Designing a minibinder against a bacterial DUF551 protein

The target is a bacterial protein containing a DUF551 domain, and the sequence used here may represent just that domain. Its binding site combines exposed aromatic side chains with loops rich in acidic residues.

Target sequence: MTGERDTTMQTEWQPISTAPKDGTEFNAYRPDQGVFTCRHAHAEEFVAKDMNGDPVEEYPDFECWWHDRWGWLEGDETPTHWTPLPPAPEREGAG

Starting binder, 88 residues: GYPGDELEVKIKAEETKKGKKQYFVKIRRRSPRLPEDIYGVFIYLPDGPDSGSPYNLKRERAEEFLRERFPPSVADEVLRRIDEAVAQ

This is the structural model for those sequences.
């Protein structure tokens, strides 16, 4: 294994089957779509809610990969690979 | 439309346990004349309660959403497809 600081390489694509399902955004890839930002989503995030933000009705029980701009992905839209998003650049010193 | 223009509209109907229908709508418009694709996504609620969510839209709000983001002909086409899905 390489050194800790230099092991944050962001070029290693992994099969989508290992992608996080906790809502963490990542880079996803599909040959016919290219690279896009993606995450796992549950239907509960999208149910109708009242003015306090509480669900107002039951919602369907489904989960999906979610394209950050195009929404749910299914069938032939499913990404094939993923890799973590790069970390934000460090801010220059406090001095 | 113009040659090379693409409009993708997908509508996923979902039903709650109480029989209410929600329609997940996603739109992608691509044109060789645009620097990037134009996207929209929302949940259409024809018979739901008023919602505080920016993504859960009754008819009037859905029309506003579409007309703010898409040309009139595209917005009209998306609304037509929503009407077809609701009628099913």
């Amino acid at each position: 294994m390489t050194g800790e600081r230099d092991t944050t390489m962001q070029t290693e694509w992994q099969p989508i089957s290992t992608a996080p399902k906790d809502g963490t955004e990542f880079n996803a890839y599909r040959p016919d779509q290219g690279v896009f930002t993606c995450r796992h989503a549950h239907a509960e995030e999208f149910v109708a809610k009242d003015m306090n933000g509480d669900p107002v009705e039951e919602y369907p029980d489904f989960e999906c990969w979610w394209h950050d701009r195009w929404g749910w992905l299914e069938g032939d839209e499913t990404p094939t690979h993923w890799t973590p998003l790069p970390p934000a650049p460090e801010r220059e010193g406090a001095g | 439309g113009y040659p090379g223009d693409e409009l993708e509209v997908k509508i996923k109907a979902e039903e709650t346990k109480k029989g209410k229908k929600q329609y997940f709508v996603k739109i992608r418009r691509r044109s060789p004349r645009l620097p990037e694709d134009i996207y929209g996504v929302f949940i259409y609620l024809p018979d739901g309660p008023d919602s505080g969510s920016p993504y859960n839209l009754k008819r009037e709000r859905a029309e506003e959403f579409l007309r703010e983001r898409f040309p009139p002909s595209v917005a009209d086409e998306v609304l037509r497809r929503i009407d077809e899905a609701v009628a099913q």

All structures and outcomes here are computational predictions, unchecked by experiment.

At the start, three binder strands lie against the target's F46, F62, W66, W70 and W72, while binder loops reach toward its A48, K49, V56 and E58. Each round mutates the parent, meaning the best design so far, and is judged against it. Mutations arrive in groups, so their individual effects usually remain uncertain.

Round 1 makes two loop mutations, L45A and S53E. The binder's L45 grazes the target's A48, and its S53 has no consistent partner. The variant is predicted to bind more weakly and is set aside. It has no reliable modelled position on the target, though adding a negative charge near an acidic surface is one possible cause.

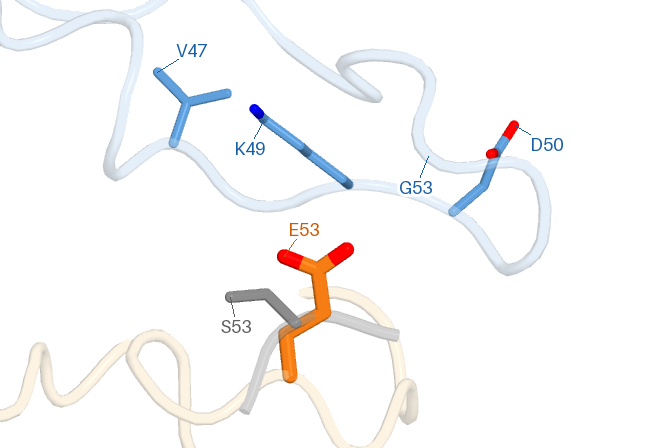
S53E overlaid on the parent's pose near target V47, K49 and D50, with the old side chain gray, the new one orange and target residues blue. Dashes in these pictures mark polar contacts in a single prediction; the text counts only contacts that most of the models share.

Round 2 combines Q22R on the second strand with L45Q and G52V in a loop. The old residues make only light contacts with the target: Q22 with A48 and P60, L45 with A48, and G52 with K49, D50 and M51. Predicted to bind more tightly, this design becomes the parent. Its V52 packs against that same target stretch and forms a backbone hydrogen bond with K49, Q45 hydrogen-bonds to target E57, and R22 brushes the patch around target Y59. Firmer attachment to the target's loop probably helps.

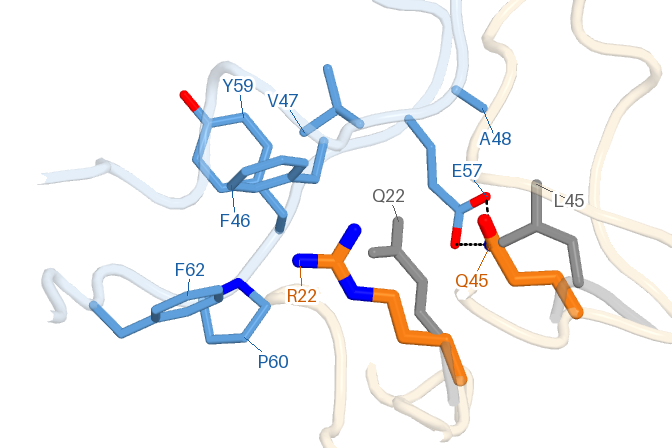
Q22R and L45Q among target F46, A48, E57, Y59 and P60.

Round 3 tries E15R, T16G and Y55L. On the first strand, E15 and T16 skim target P60, with T16 also near target E58, while the loop residue Y55 rests against target F46 and W66. The variant is predicted to bind much more weakly, and no dependable pose emerges. Leucine may cover those rings less well than tyrosine, and glycine may loosen the strand.

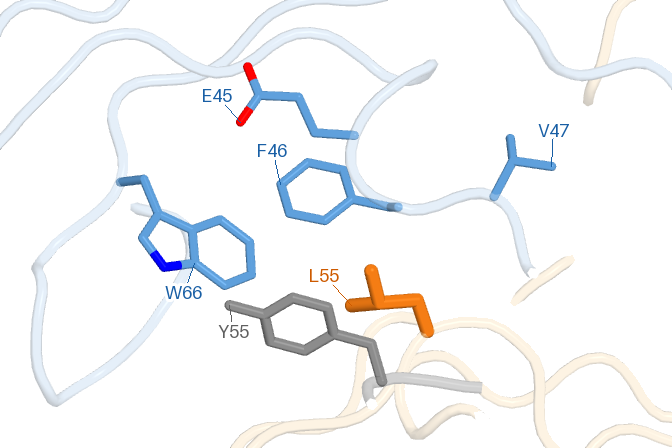
Y55L beside target F46 and W66.

In round 4 the mutations are F24H, E36D and S53Y. The second strand's F24 packs against target F62 and W72, E36 forms a salt bridge from its loop to target R69, and S53 lies lightly against target V47 and K49. The prediction is for much weaker binding, with the binder's placement uncertain. Histidine may be too polar for this aromatic patch, and the shorter aspartate may struggle to reach the arginine.

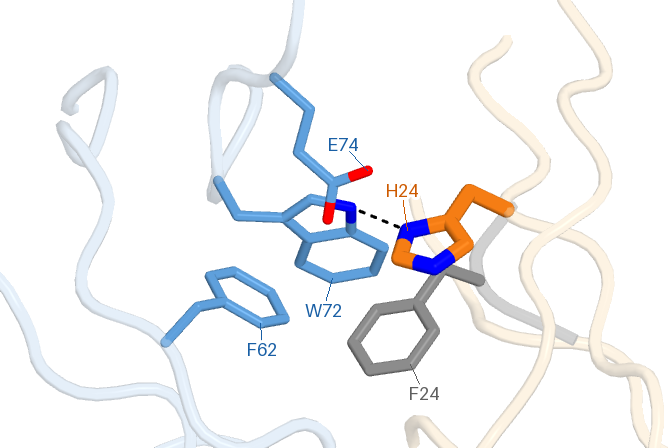
F24H near target F62, W72 and E74.

Round 5 pairs R28V with P49Y. The second strand's R28 lies against target W70, and the loop's P49 against target V56 and E57. This variant is predicted to bind far more weakly, without a credible pose. Valine cannot stretch along a tryptophan as arginine can, and losing proline may relax the loop.

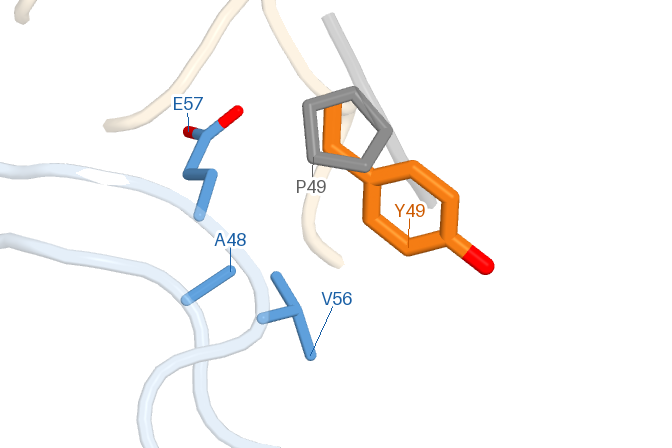
P49Y beside target A48, V56 and E57.

Round 6 introduces K17S, Y39F and N56F. The loop residue K17 packs against target E58, and the third strand's Y39 against target H67, R69 and W70. In another loop, N56 touches target A48 and hydrogen-bonds to the backbone of target F46. Binding is predicted to be much weaker. S17 scarcely reaches the glutamate, F39 keeps only the tryptophan, and F56 packs along target F46 to A48 without the hydrogen bond. Binder K12 also loses its salt bridge to target E74. The added hydrophobic packing apparently cannot repay these losses.

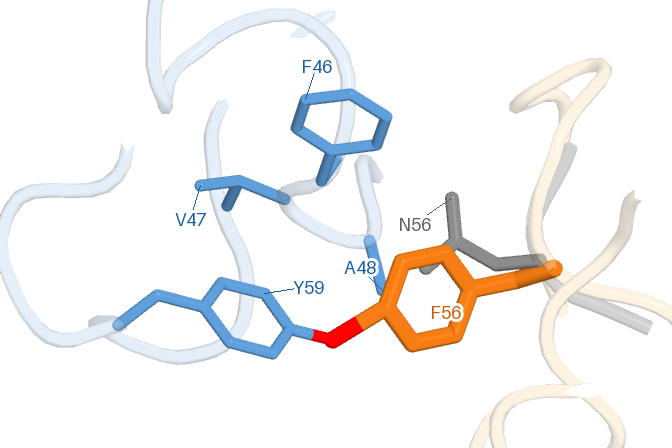
N56F against target F46, V47 and A48.

Round 7 brings I27R, Q45F and S51E. The strand residue I27 grazes target W70, Q45 hydrogen-bonds to target E57, and the loop's S51 touches target A48 while bonding to the backbone of target K49. The design is predicted to bind much more weakly and cannot be placed reliably. Glutamate may fit poorly where serine's small hydroxyl meets the target backbone.

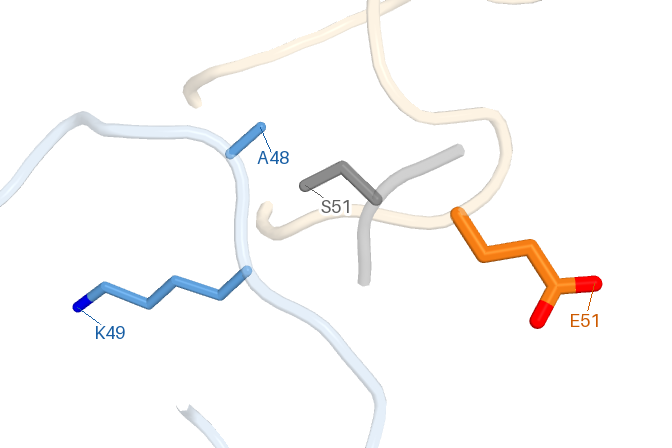
S51E overlaid on the parent's pose beside target A48 and K49.

Round 8 changes the same loop with Q45H and D50M. The binder's Q45 has its hydrogen bond to target E57, and its D50 skims target K49 and V56. The pair is predicted to bind more tightly and is carried forward. H45 only brushes target A48 and Y59, and M50 only target K49. Elsewhere, binder T16 and R22 now pack against target Y59, and binder K17 forms a salt bridge with target E58. The benefit may be indirect, with less negative charge letting the binder settle against the acidic loop.

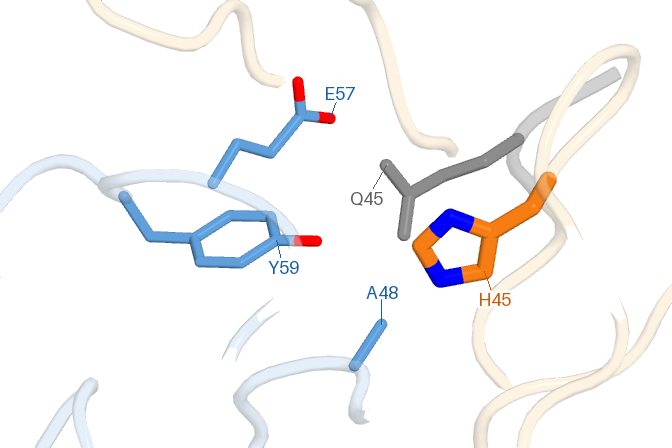
Q45H near target A48, E57 and Y59.

Round 9 alters the strands with K10F, E15Y and V25L. K10 forms a salt bridge with target E77, while E15 and V25 lightly touch target P60 and W72, respectively. Much weaker binding is predicted, and the pose is unresolved. Phenylalanine cannot pair with a carboxylate, making the lost salt bridge a plausible contributor.

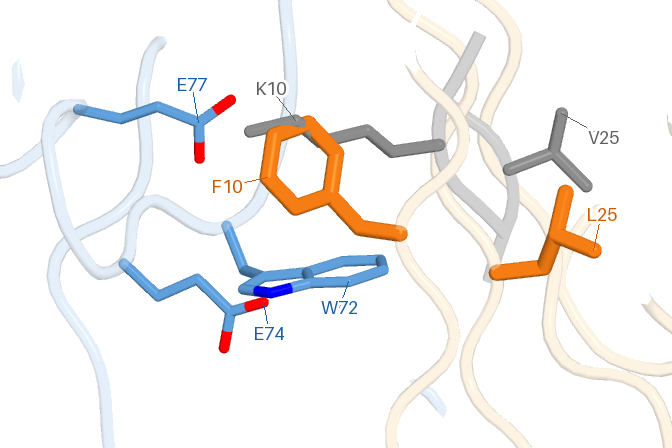
K10F and V25L near target W72, E74 and E77.

Round 10 tests E15R with R28K. E15 is at the fringe of target P60, whereas R28 packs against target W70 and hydrogen-bonds to target Q33. The variant is predicted to bind far more weakly. R15 just reaches target E58, K28 has no stable partner, and the binder shifts. Its K17 and R22 gain hydrogen bonds to target E58, but its K10 loses the salt bridge to target E77 and its K12 leaves target W72. Lysine keeps arginine's charge but lacks its flat, hydrogen-bonding head, which may matter here.

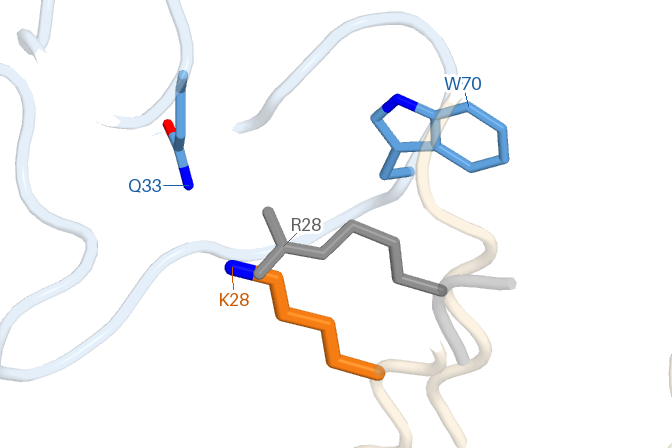
R28K beside target Q33 and W70.

Round 11 makes K17H, Y39T and G40L. K17 is salt-bridged to target E58. Y39 hydrogen-bonds to target Q33 and packs against target H67, R69 and W70, the last two of which G40 also grazes. With these mutations the binder is predicted to bind much more weakly, and no trustworthy pose is found. Threonine probably cannot span the tyrosine's site, and mostly neutral histidine is a poor salt-bridge partner.

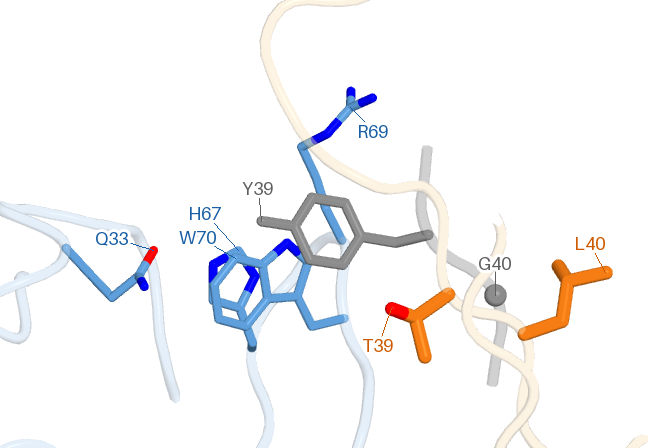
Y39T and G40L near target Q33, H67, R69 and W70.

Round 12 combines K26D, R30N and G40E. On the second strand, K26 lies against target W70 and W72, hydrogen-bonds to the latter's backbone and pairs with target E77. R30 skims target D32 and Q33, and G40 skims target R69 and W70. The prediction is for far weaker binding, with no clear placement. Aspartate lacks lysine's reach and would probably repel the target's glutamate.

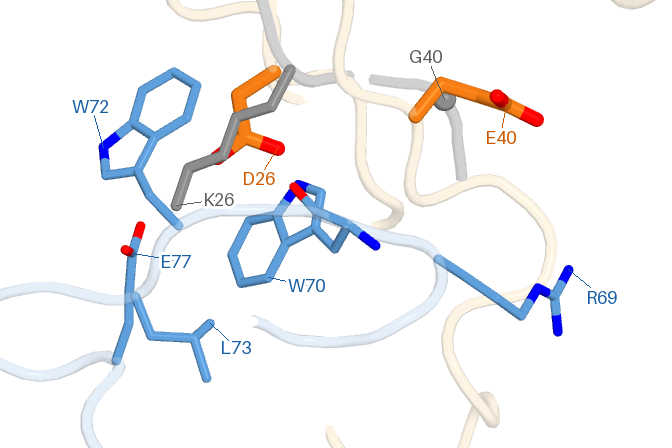
K26D and G40E overlaid on the parent's pose near target R69, W70, W72 and E77.

Round 13 tries F24L, I27V and P49K. F24 sits against target F46, F62 and W72, while I27 and P49 lightly touch target W70 and V56, respectively. The design is predicted to bind much more weakly. L24 no longer packs against target F46, V27 keeps its faint contact, and the new K49 finds no lasting partner. The binder shifts, gaining some contacts while its T16 leaves target E57 and Y59. Together with round 4, this suggests that the aromatic patch prefers a large nonpolar ring.

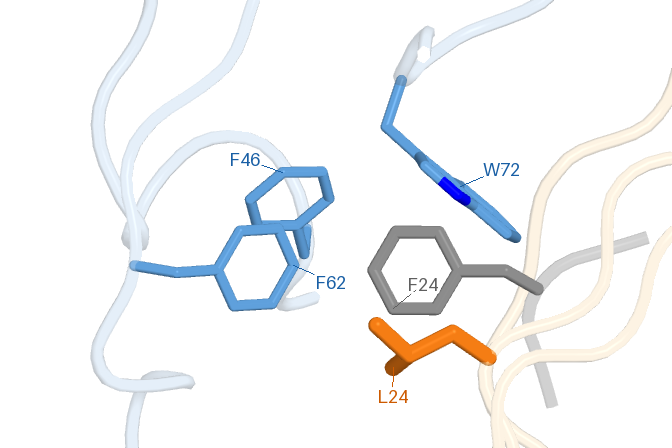
F24L among target F46, F62 and W72.

Round 14 applies E8S, K10P and E36Y. The first strand's E8 packs against target W70 near the like-charged E77, K10 pairs with that glutamate, and E36 just reaches target R69. Binding is predicted to be far weaker, and the pose is uncertain. Proline removes the salt bridge and probably disrupts the strand, which could outweigh any relief from charge repulsion.

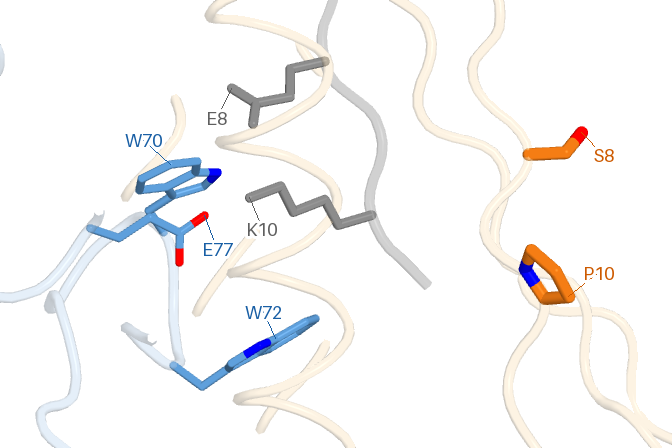
K10P and E8S overlaid on the parent's pose near target W70, W72 and E77.

Round 15 pairs E15R with H45Q. E15 grazes target P60, and H45 grazes target A48 and Y59. This variant is predicted to bind much more weakly. Q45 recovers its hydrogen bond to target E57 and binder E36 pairs with target R69, but R15 has no steady contact. Meanwhile, binder K12 comes off target W72 and binder F24 off target F62. The lost aromatic packing may outweigh the polar gains.

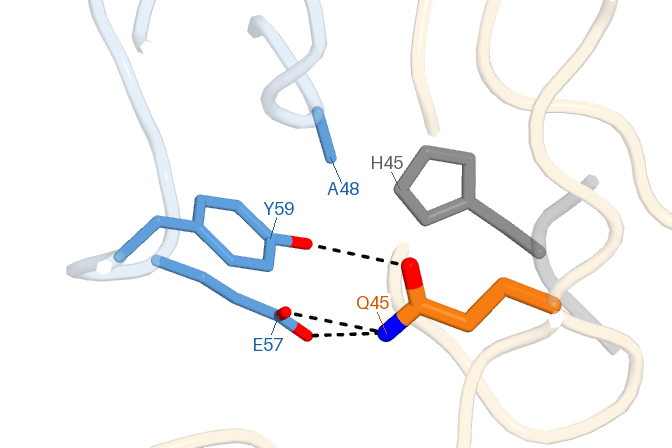
H45Q near target A48, E57 and Y59.

Round 16 changes neighbours on the first strand, E14R and E15N, which lightly touch target F62 and P60, respectively. The design is predicted to bind more tightly and replaces the parent. R14 packs against target F62, and N15 brushes target Y59 and P60. Binder K17 gains packing with target P60 and binder P49 with target A48, although binder T16 leaves target E57. Arginine's contact with the ring and the removal of acidic side chains could both contribute.

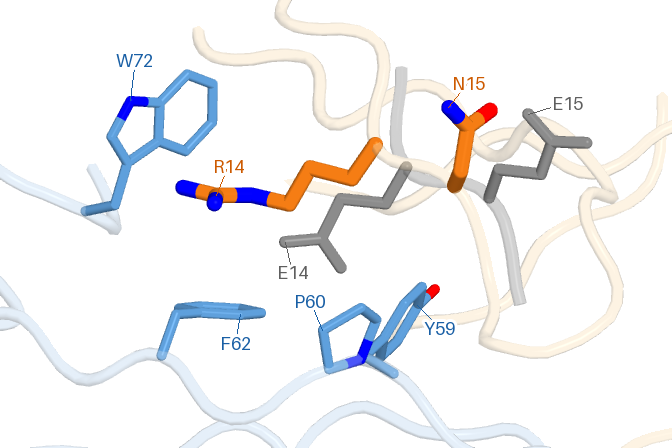
E14R and E15N near target Y59, P60, F62 and W72.

Round 17 makes N15R and R28K. N15 skims target Y59 and P60, and R28 packs against target W70 while hydrogen-bonding to target Q33. Much weaker binding is predicted, so the parent stays. R15 keeps the light contacts, and K28 keeps the packing without the hydrogen bond. Binder K12, F24 and R30 lose contacts with target W72, F46 and D32, respectively. Every variant carrying R15 fares poorly, but its own contacts do not explain why, and it is never tested alone.

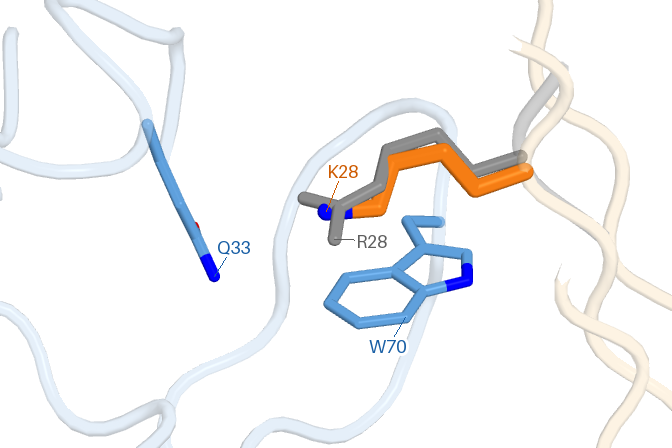
R28K next to target Q33 and W70.

The best design comes from round 16 and differs from the start by E14R, E15N, Q22R, L45H, D50M and G52V. It is predicted to bind far more tightly than the starting binder, with a confidently modelled interface.

Final sequence: GYPGDELEVKIKARNTKKGKKRYFVKIRRRSPRLPEDIYGVFIYHPDGPMSVSPYNLKRERAEEFLRERFPPSVADEVLRRIDEAVAQ

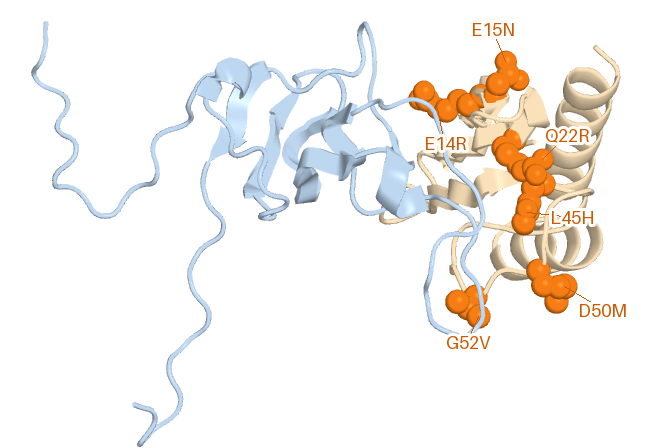
The final complex, with the target pale blue, the binder pale orange and side chains that differ from the start as orange spheres.

The predictions favor a binder that covers the target's aromatic residues. Binder F24 meets target F46, Y59, F62 and W72, supported by binder V41, I43 and Y55 across target F46, W66 and W70. Binder Y39 and R28 both pack against target W70 and hydrogen-bond to target Q33, roles that suit large, flat side chains with polar ends.

Around this core, the predictions favor long, positively charged residues. Binder K10 and K26 pair with target E77, K12 with target E74, K17 with target E58 and R22 with target E57, while binder R14 lies against target F62. The binder's loop holds the backbone of target F46 and K49 through its S51, V52 and N56, and the favored designs keep proline at binder position 49 and adopt histidine at 45.

Positive charge alone is not enough, since the best design has neutral asparagine at binder position 15 and every variant with arginine there is disfavored. Within the limits of grouped mutations, the predictions also argue against shrinking the binder's aromatic residues, removing the lysines that face target E77, or trading backbone hydrogen bonds for bulk.